User: A glutamate on one helix of my target meets three binder side chains at once. The target is a xylose isomerase domain-containing TIM barrel protein from Eubacteriales, and the design is a 66-residue minibinder.

Target sequence: MIYFSQLLETAQIEKLLKRYPVGLEVISFGIGEVLDDVEHSISYYQKEFASFKDNTPLAFHGPFLDLQPGSCDGKVRSLTKERFTASYKAAQAFGSKDMIFHTGYLPNVYIDKYWLENVAAFWKEFLEDKSKECMFYIENVLDTDWELLKEIVDRVNQPNLKACLDIGHVNAYSHKTVEEWIKVLGQRIGYVHLHNNDGTRDAHKGLEHGTLPIESILQQLKHYAPHAKWSLEIGDEKMLEESLQWLIKKY

Starting binder: MDYRKLSSPELREIARRLLSRWKEEGLSPAVALGKLVRFFRRRIGRLSVRHRARLARAFLRVFNPI

Predicted structure:
């Protein structure tokens, strides 16, 4: 299943959803100002999305700005859980079964061992009262290596918690190749963010506009993570549609 | 100008201009979103759901923070 991220105006999104057999990754409920009054925001976006095709698949990107599931501060972890729960409520209201959250990792800020312990405990507790039919994908952002993400998935050890691999973040921030991330994570990958860059920064360019060898990467994803869903995280309308056309023709 | 009377398109365009300037100045997404919210709270007061939704959309379009 192919998705694209809610990075365009709703009218532009509607046109793409009508033109292509794809879903939408909703981002608006990842913003704290939207989550502050989640019930009214749900009503607002139900009206905003009312013209979308029936049964349009929706995935939801959870909140991340200033949130930290691995914090050493219990109040920060408690606030993080509150925000994640509000976003989950929104996802449930739209019938979504796929949610993406950042690892929260910050290089050189935490002692990795203790951060990992806190993140794993956070997710074990968070999942206890959530629908088992909702998938939760933990995404690399500033993570410089696959090890901590692999450990989160393995330590939480729930069939509904997997990794989201963001290949553009790997290219911009990791000292390991995307090929190695795919091979090592394997079937822990349930969702993938696709975009390109030149390795120097997180530019979110179209699939054919960067240094990542996209065709080879997709072949490796089909081999090592054949059940993973794919989402285009591209903010430029022309590059997004070009990339959608390219993907749909080949897959 | 009376910011409380801004239409949704007007709100988004003001937000887009502010965010674009701050992005060029090198502000992080979190700092820029905080400045944006403070800018409109000081001029409108309590932000409605419509205000918050439109500011969030402008933020996502300019910074693409995911």
């Amino acid at each position: 299943m192919i998705y694209f991220s809610q990075l365009l105006e709703t009218a532009q999104i509607e046109k793409l959803l009508k033109r292509y057999p794809v879903g939408l990754e909703v981002i608006s409920f990842g913003i704290g100002e939207v989550l502050d009054d989640v019930e009214h925001s749900i009503s607002y976006y139900q009206k905003e999305f009312a013209s979308f095709k029936d049964n349009t698949p929706l995935a939801f990107h959870g909140p991340f700005l200033d949130l930290q599931p691995g914090s050493c501060d219990g109040k920060v972890r408690s606030l993080t859980k509150e925000r994640f729960t509000a976003s989950y409520k929104a996802a449930q209201a739209f019938g979504s079964k796929d949610m993406i959250f950042h690892t929260g990792y910050l290089p050189n800020v935490y002692i990795d061992k203790y951060w990992l312990e806190n993140v794993a405990a956070f997710w074990k507790e968070f999942l206890e009262d959530k629908s088992k039919e909702c998938m939760f994908y933990i995404e690399n952002v500033l993570d410089t290596d696959w090890e901590l993400l692999k450990e989160i998935v393995d330590r939480v050890n729930q069939p509904n918690l997997k990794a989201c691999l963001d290949i553009g973040h790997v290219n911009a921030y990791s000292h390991k190749t995307v090929e190695e991330w795919i091979k090592v994570l394997g079937q822990r990958i349930g969702y993938v963010h696709l975009h390109n860059n030149d390795g120097t920064r997180d530019a979110h360019k179209g699939l054919e506009h960067g240094t990542l060898p996209i065709e080879s990467i997709l072949q490796q994803l089909k081999h090592y993570a054949p059940h993973a869903k794919w989402s285009l995280e591209i903010g430029d309308e022309k590059m997004l549609e070009e990339s959608l056309q390219w993907l749909i023709k080949k897959y | 100008m009376d910011y409380r009377k801004l239409s949704s398109p007007e709100l988004r365009e003001i937000a887009r201009r502010l965010l674009s300037r701050w992005k060029e100045e090198g502000l992080s997404p979190a700092v820029a979103l905080g400045k944006l919210v403070r800018f409109f709270r000081r001029r409108i007061g309590r932000l409605s759901v419509r205000h918050r939704a439109r500011l969030a959309r402008a933020f996502l379009r300019v910074f693409n923070p995911i």

How do they fit together?

Expert: That glutamate is target E33, contacted by binder V37, R41 and R52. The binder's third helix supplies most of the interface, and its tail reaches target H61 and F64. All structures and binding effects here come from computation, not measurement.

User: What does V37→M do in the binder's second helix?

Expert: The predicted effect is strongly positive. Both side chains rest against target E33, and the longer, flexible methionine may fit the glutamate's carbon stretch better. The mutation is kept, and each step is made on and compared with the best design so far.

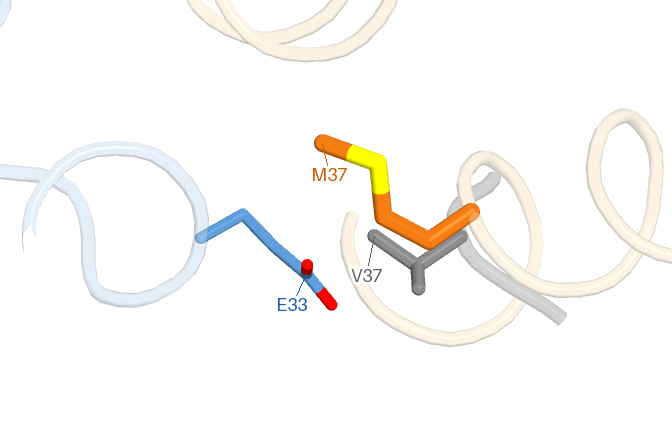
V37→M beside target E33, with the old side chain gray, the new one orange and target residues blue. In every panel, a dashed line is a polar contact in that particular model; the text goes by what most predictions agree on, which may be fewer bonds.

User: And R52→Y, in the third helix?

Expert: It ranks far worse. Arginine lies against target E33 and hydrogen-bonds to its backbone, while the tyrosine variant cannot be placed reliably. A neutral ring probably suits this acidic patch poorly.

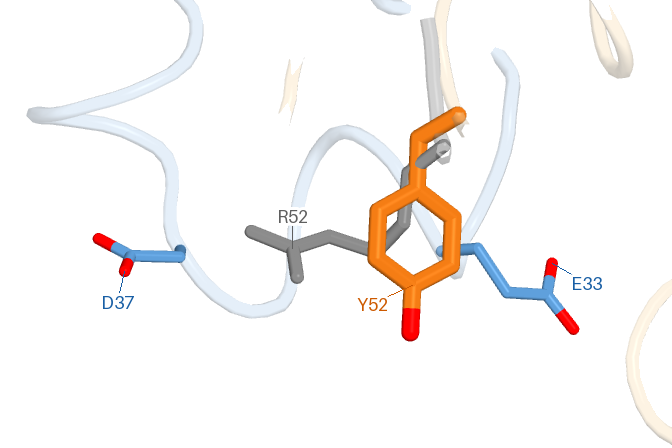
R52→Y with target E33 and D37.

User: What about L47→P, in the loop before that helix?

Expert: The variant is predicted to bind much more weakly. Neither residue consistently touches the target, but binder R41 loses its salt bridge to target E33. Proline may distort the loop that positions the helices.

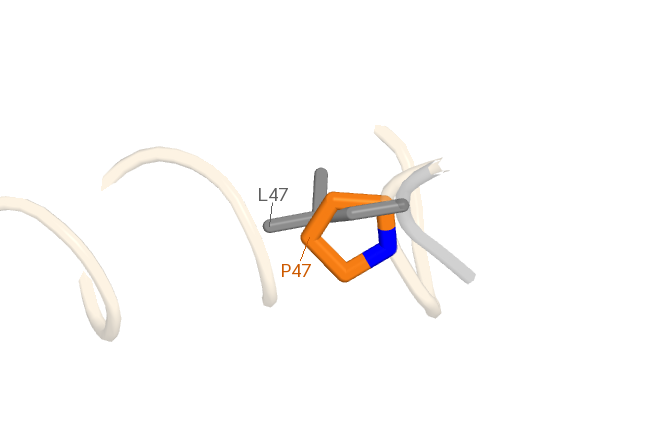
L47→P, with no target residue near enough to draw.

User: How does A56→I fare in the third helix?

Expert: It is predicted to destabilize the complex greatly. Alanine sits against target I31, and with isoleucine the binding arrangement becomes uncertain. There is probably too little room for a branched side chain.

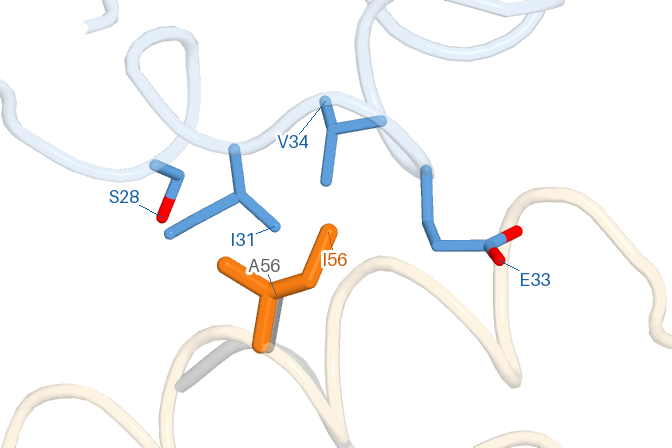
A56→I overlaid on the earlier design's pose, with target S28, I31, E33 and V34.

User: What happens with I66→W at the binder's tip?

Expert: This step ranks worse. Isoleucine touches target I27, H61, F64 and E233, and its backbone hydrogen-bonds to target H169. Tryptophan keeps only F64, suggesting it is too bulky for the pocket. Binder R61 gains a hydrogen bond to the backbone of target L7, without rescuing the variant.

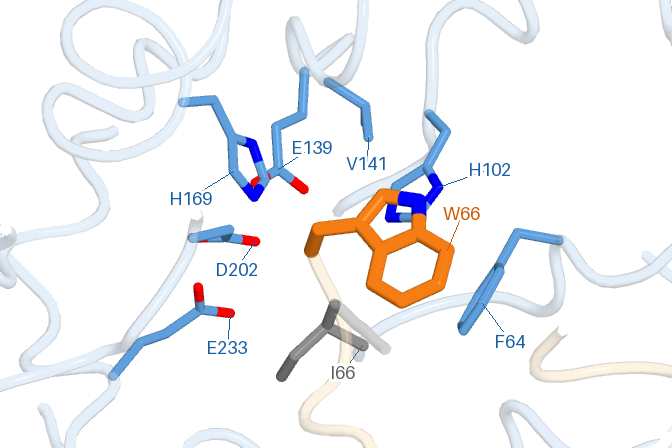
I66→W with target residues including F64, H169 and E233.

User: And R50→G, early in the third helix?

Expert: The predicted effect is neutral. Arginine's contact with target Y44 nearly vanishes, and binder R54 loses its bonds to target Y44 and E48. A new hydrogen bond from binder R61 to the target L7 backbone may compensate.

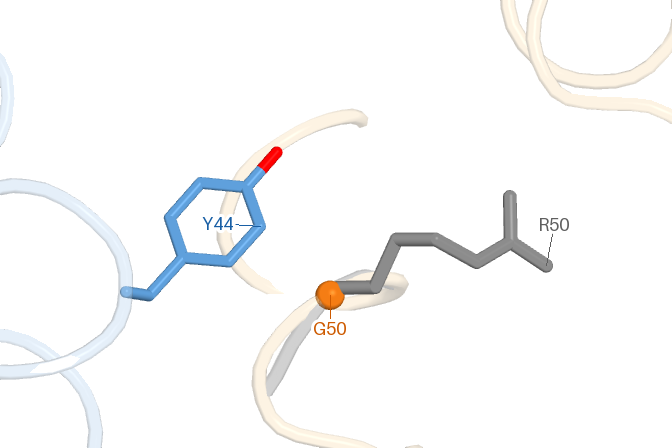
R50→G beside target Y44.

User: What does I66→H do?

Expert: It ranks about the same. Histidine loses target E233 but retains I27, H61, F64 and the backbone bond to H169. Its smaller ring seems to fit where tryptophan's does not.

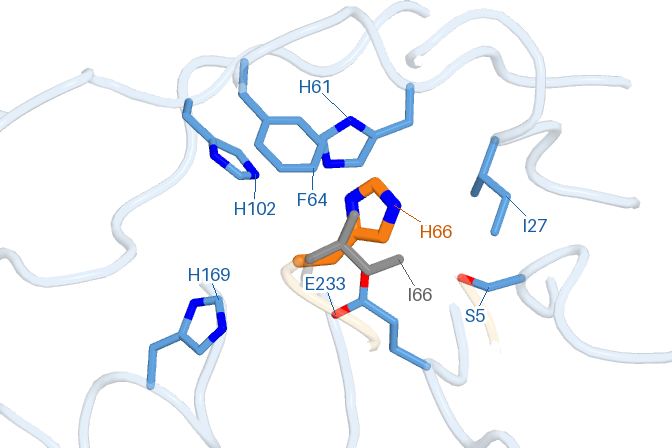
I66→H with target residues including I27, H61, F64 and H169.

User: How about R61→N, late in the third helix?

Expert: Predicted binding hardly changes. A salt bridge to target E9 gives way to a hydrogen bond with the target L7 backbone. Meanwhile, target E33 gains contact with binder L33 and loses its bridge to binder R41. These exchanges may cancel out.

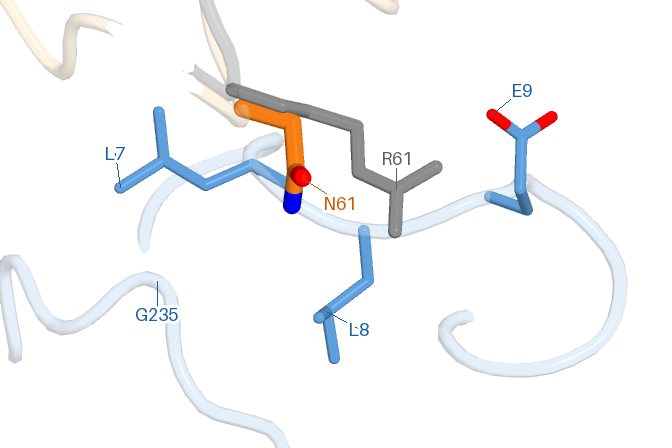
R61→N with target L7, L8 and E9.

User: And R50→K?

Expert: The ranking is essentially unchanged. Lysine, also long and positively charged, leans on target Y44 as arginine does. The best design so far still carries only V37→M.

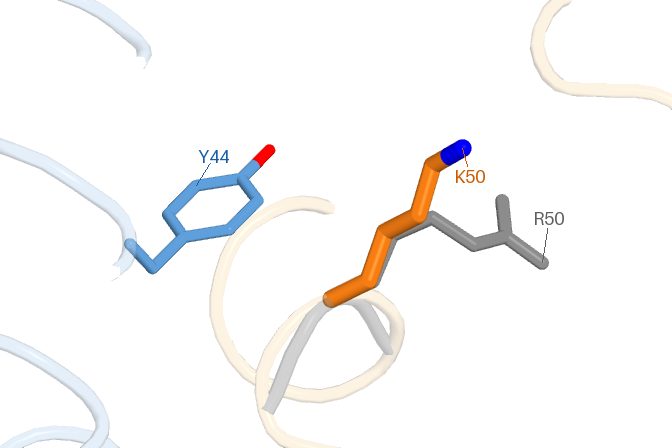
R50→K beside target Y44.

User: What does V49→S do in the third helix?

Expert: The predicted effect is negative. Valine touches target H40 and Y44, whereas the small, polar serine keeps only H40, so lost nonpolar contact is a likely cause. Target E33 again gains binder L33 and loses its bridge to binder R41.

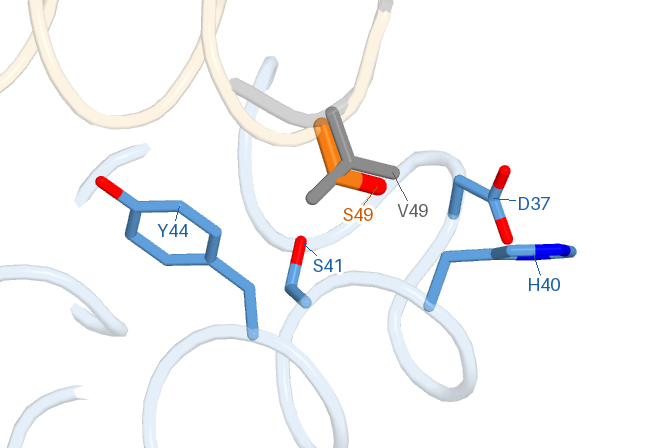
V49→S with target D37, H40, S41 and Y44.

User: And L60→S, further along?

Expert: It ranks far worse. Leucine nestles against target I27 and I31, and the serine variant has no dependable modelled placement. A short hydroxyl side chain presumably cannot cover this hydrophobic patch.

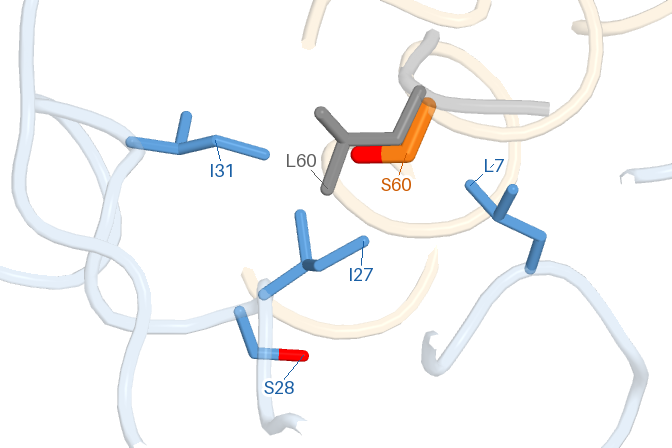
L60→S with target L7, I27, S28 and I31.

User: What about H51→Y, in the same helix?

Expert: It is predicted to bind more weakly. Neither residue holds a lasting target contact, so the effect appears indirect. Binder A30 gains contact with target L65, and binder V49 with target D37 and S41, while binder R54 loses its bonds to target Y44 and E48. These shifts do not clearly explain the result.

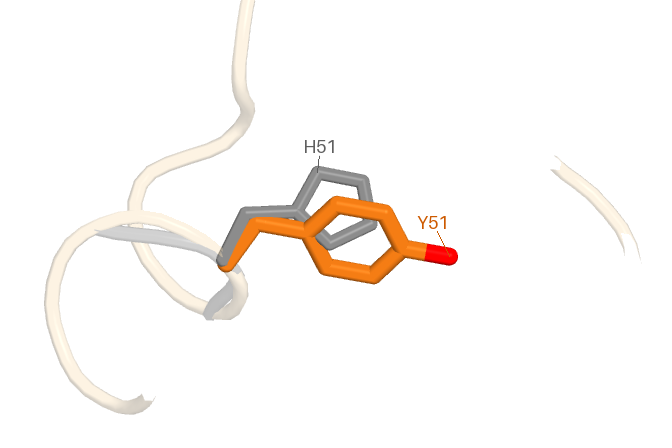
H51→Y, with no target residue near enough to draw.

User: How does A30→S fare in the second helix?

Expert: It is predicted to stabilize the complex. Alanine only grazes target L65 and D66, while serine hydrogen-bonds to D66. Pairing a hydroxyl with that carboxylate plausibly explains the gain. The mutation joins V37→M in the best design so far.

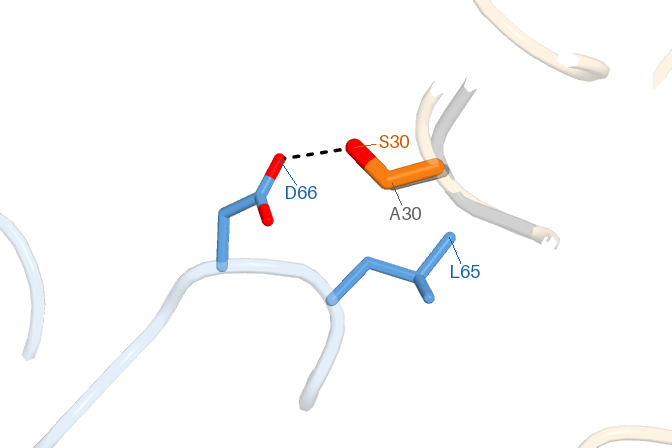
A30→S with target L65 and D66.

User: And R57→V, in the third helix?

Expert: This step ranks about level. Arginine touches target Q6 and hydrogen-bonds to the target L8 backbone, whereas valine merely brushes that area. Those contacts seem dispensable, though the arginine stays.

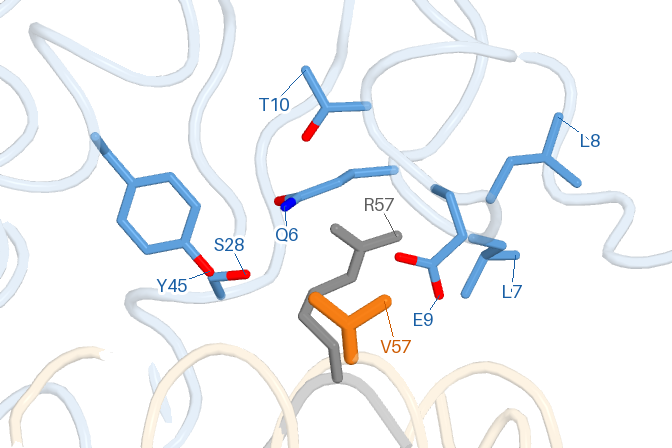
R57→V with target residues including Q6, L8 and E9.

User: What does R12→V do in the first helix?

Expert: Predicted binding stays much the same, and the mutation is not kept. Valine gives up arginine's salt bridge and most of its contact with target E9. Binder R54 takes up a bridge to E9 and drops its hydrogen bond to target Y44, perhaps covering the loss.

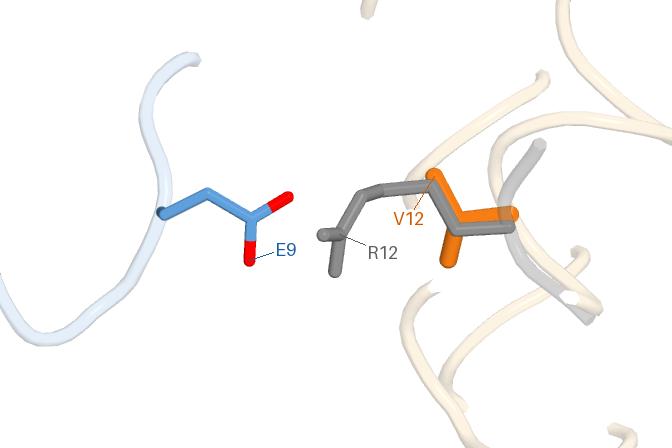
R12→V beside target E9.

User: How about L60→I?

Expert: The predicted effect is negligible, so leucine remains. Isoleucine covers the same target residues, I27 and I31. Together with the serine result, this suggests that hydrophobic bulk matters more here than exact branching.

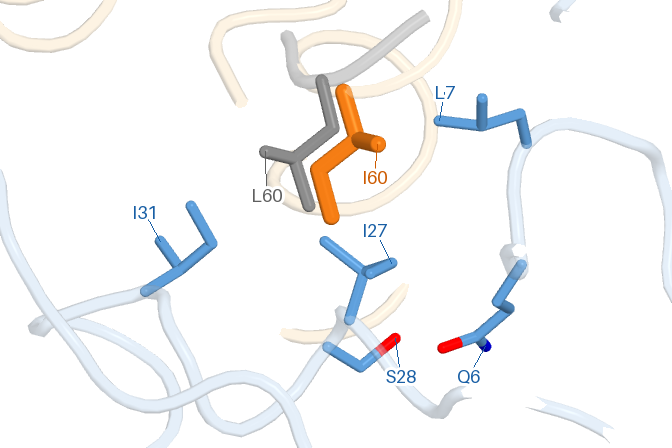
L60→I with target residues including I27 and I31.

User: And R54→V, in the third helix?

Expert: It ranks better and is carried forward. Arginine hydrogen-bonds to target Y44 and forms a salt bridge with target E48, while valine scarcely reaches Y44. Binder I66 also loses its backbone bond to target H169. The contacts do not explain this improvement.

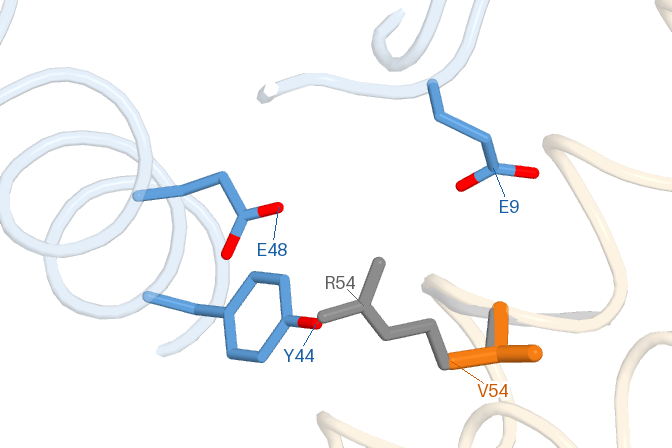
R54→V with target E9, Y44 and E48.

User: Which design comes out best overall?

Expert: The one combining V37→M, A30→S and R54→V. It is predicted to bind far more tightly than the start, with a confidently modelled interface.

Its sequence: MDYRKLSSPELREIARRLLSRWKEEGLSPSVALGKLMRFFRRRIGRLSVRHRAVLARAFLRVFNPI

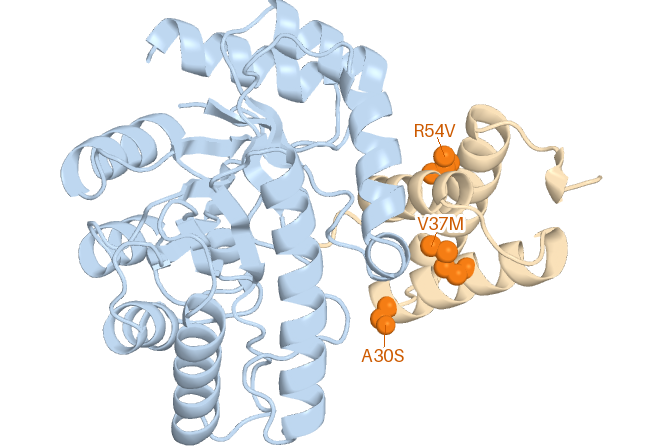
The final complex, with the target pale blue, the binder pale orange and side chains differing from the start as orange spheres.

User: What does this target want from a binder?

Expert: The predictions favor a closely fitted nonpolar core. That means leucine or isoleucine at binder position 60 against target I27 and I31, a small alanine at binder 56, and valine at binder 49 against target H40 and Y44. At binder 66, isoleucine or histidine suits the pocket by target H61 and F64.

Around that core, they favor binder M37 and R52 against target E33, and binder S30 bonding to target D66. Valine is preferred to arginine at binder 54, while the binder arginines at 12, 50, 57 and 61 each appear replaceable on their own.

The binder changes to avoid, by these predictions, are extra bulk at 56, tryptophan at 66, serine at 49 or 60, tyrosine at 51 or 52, and proline at 47.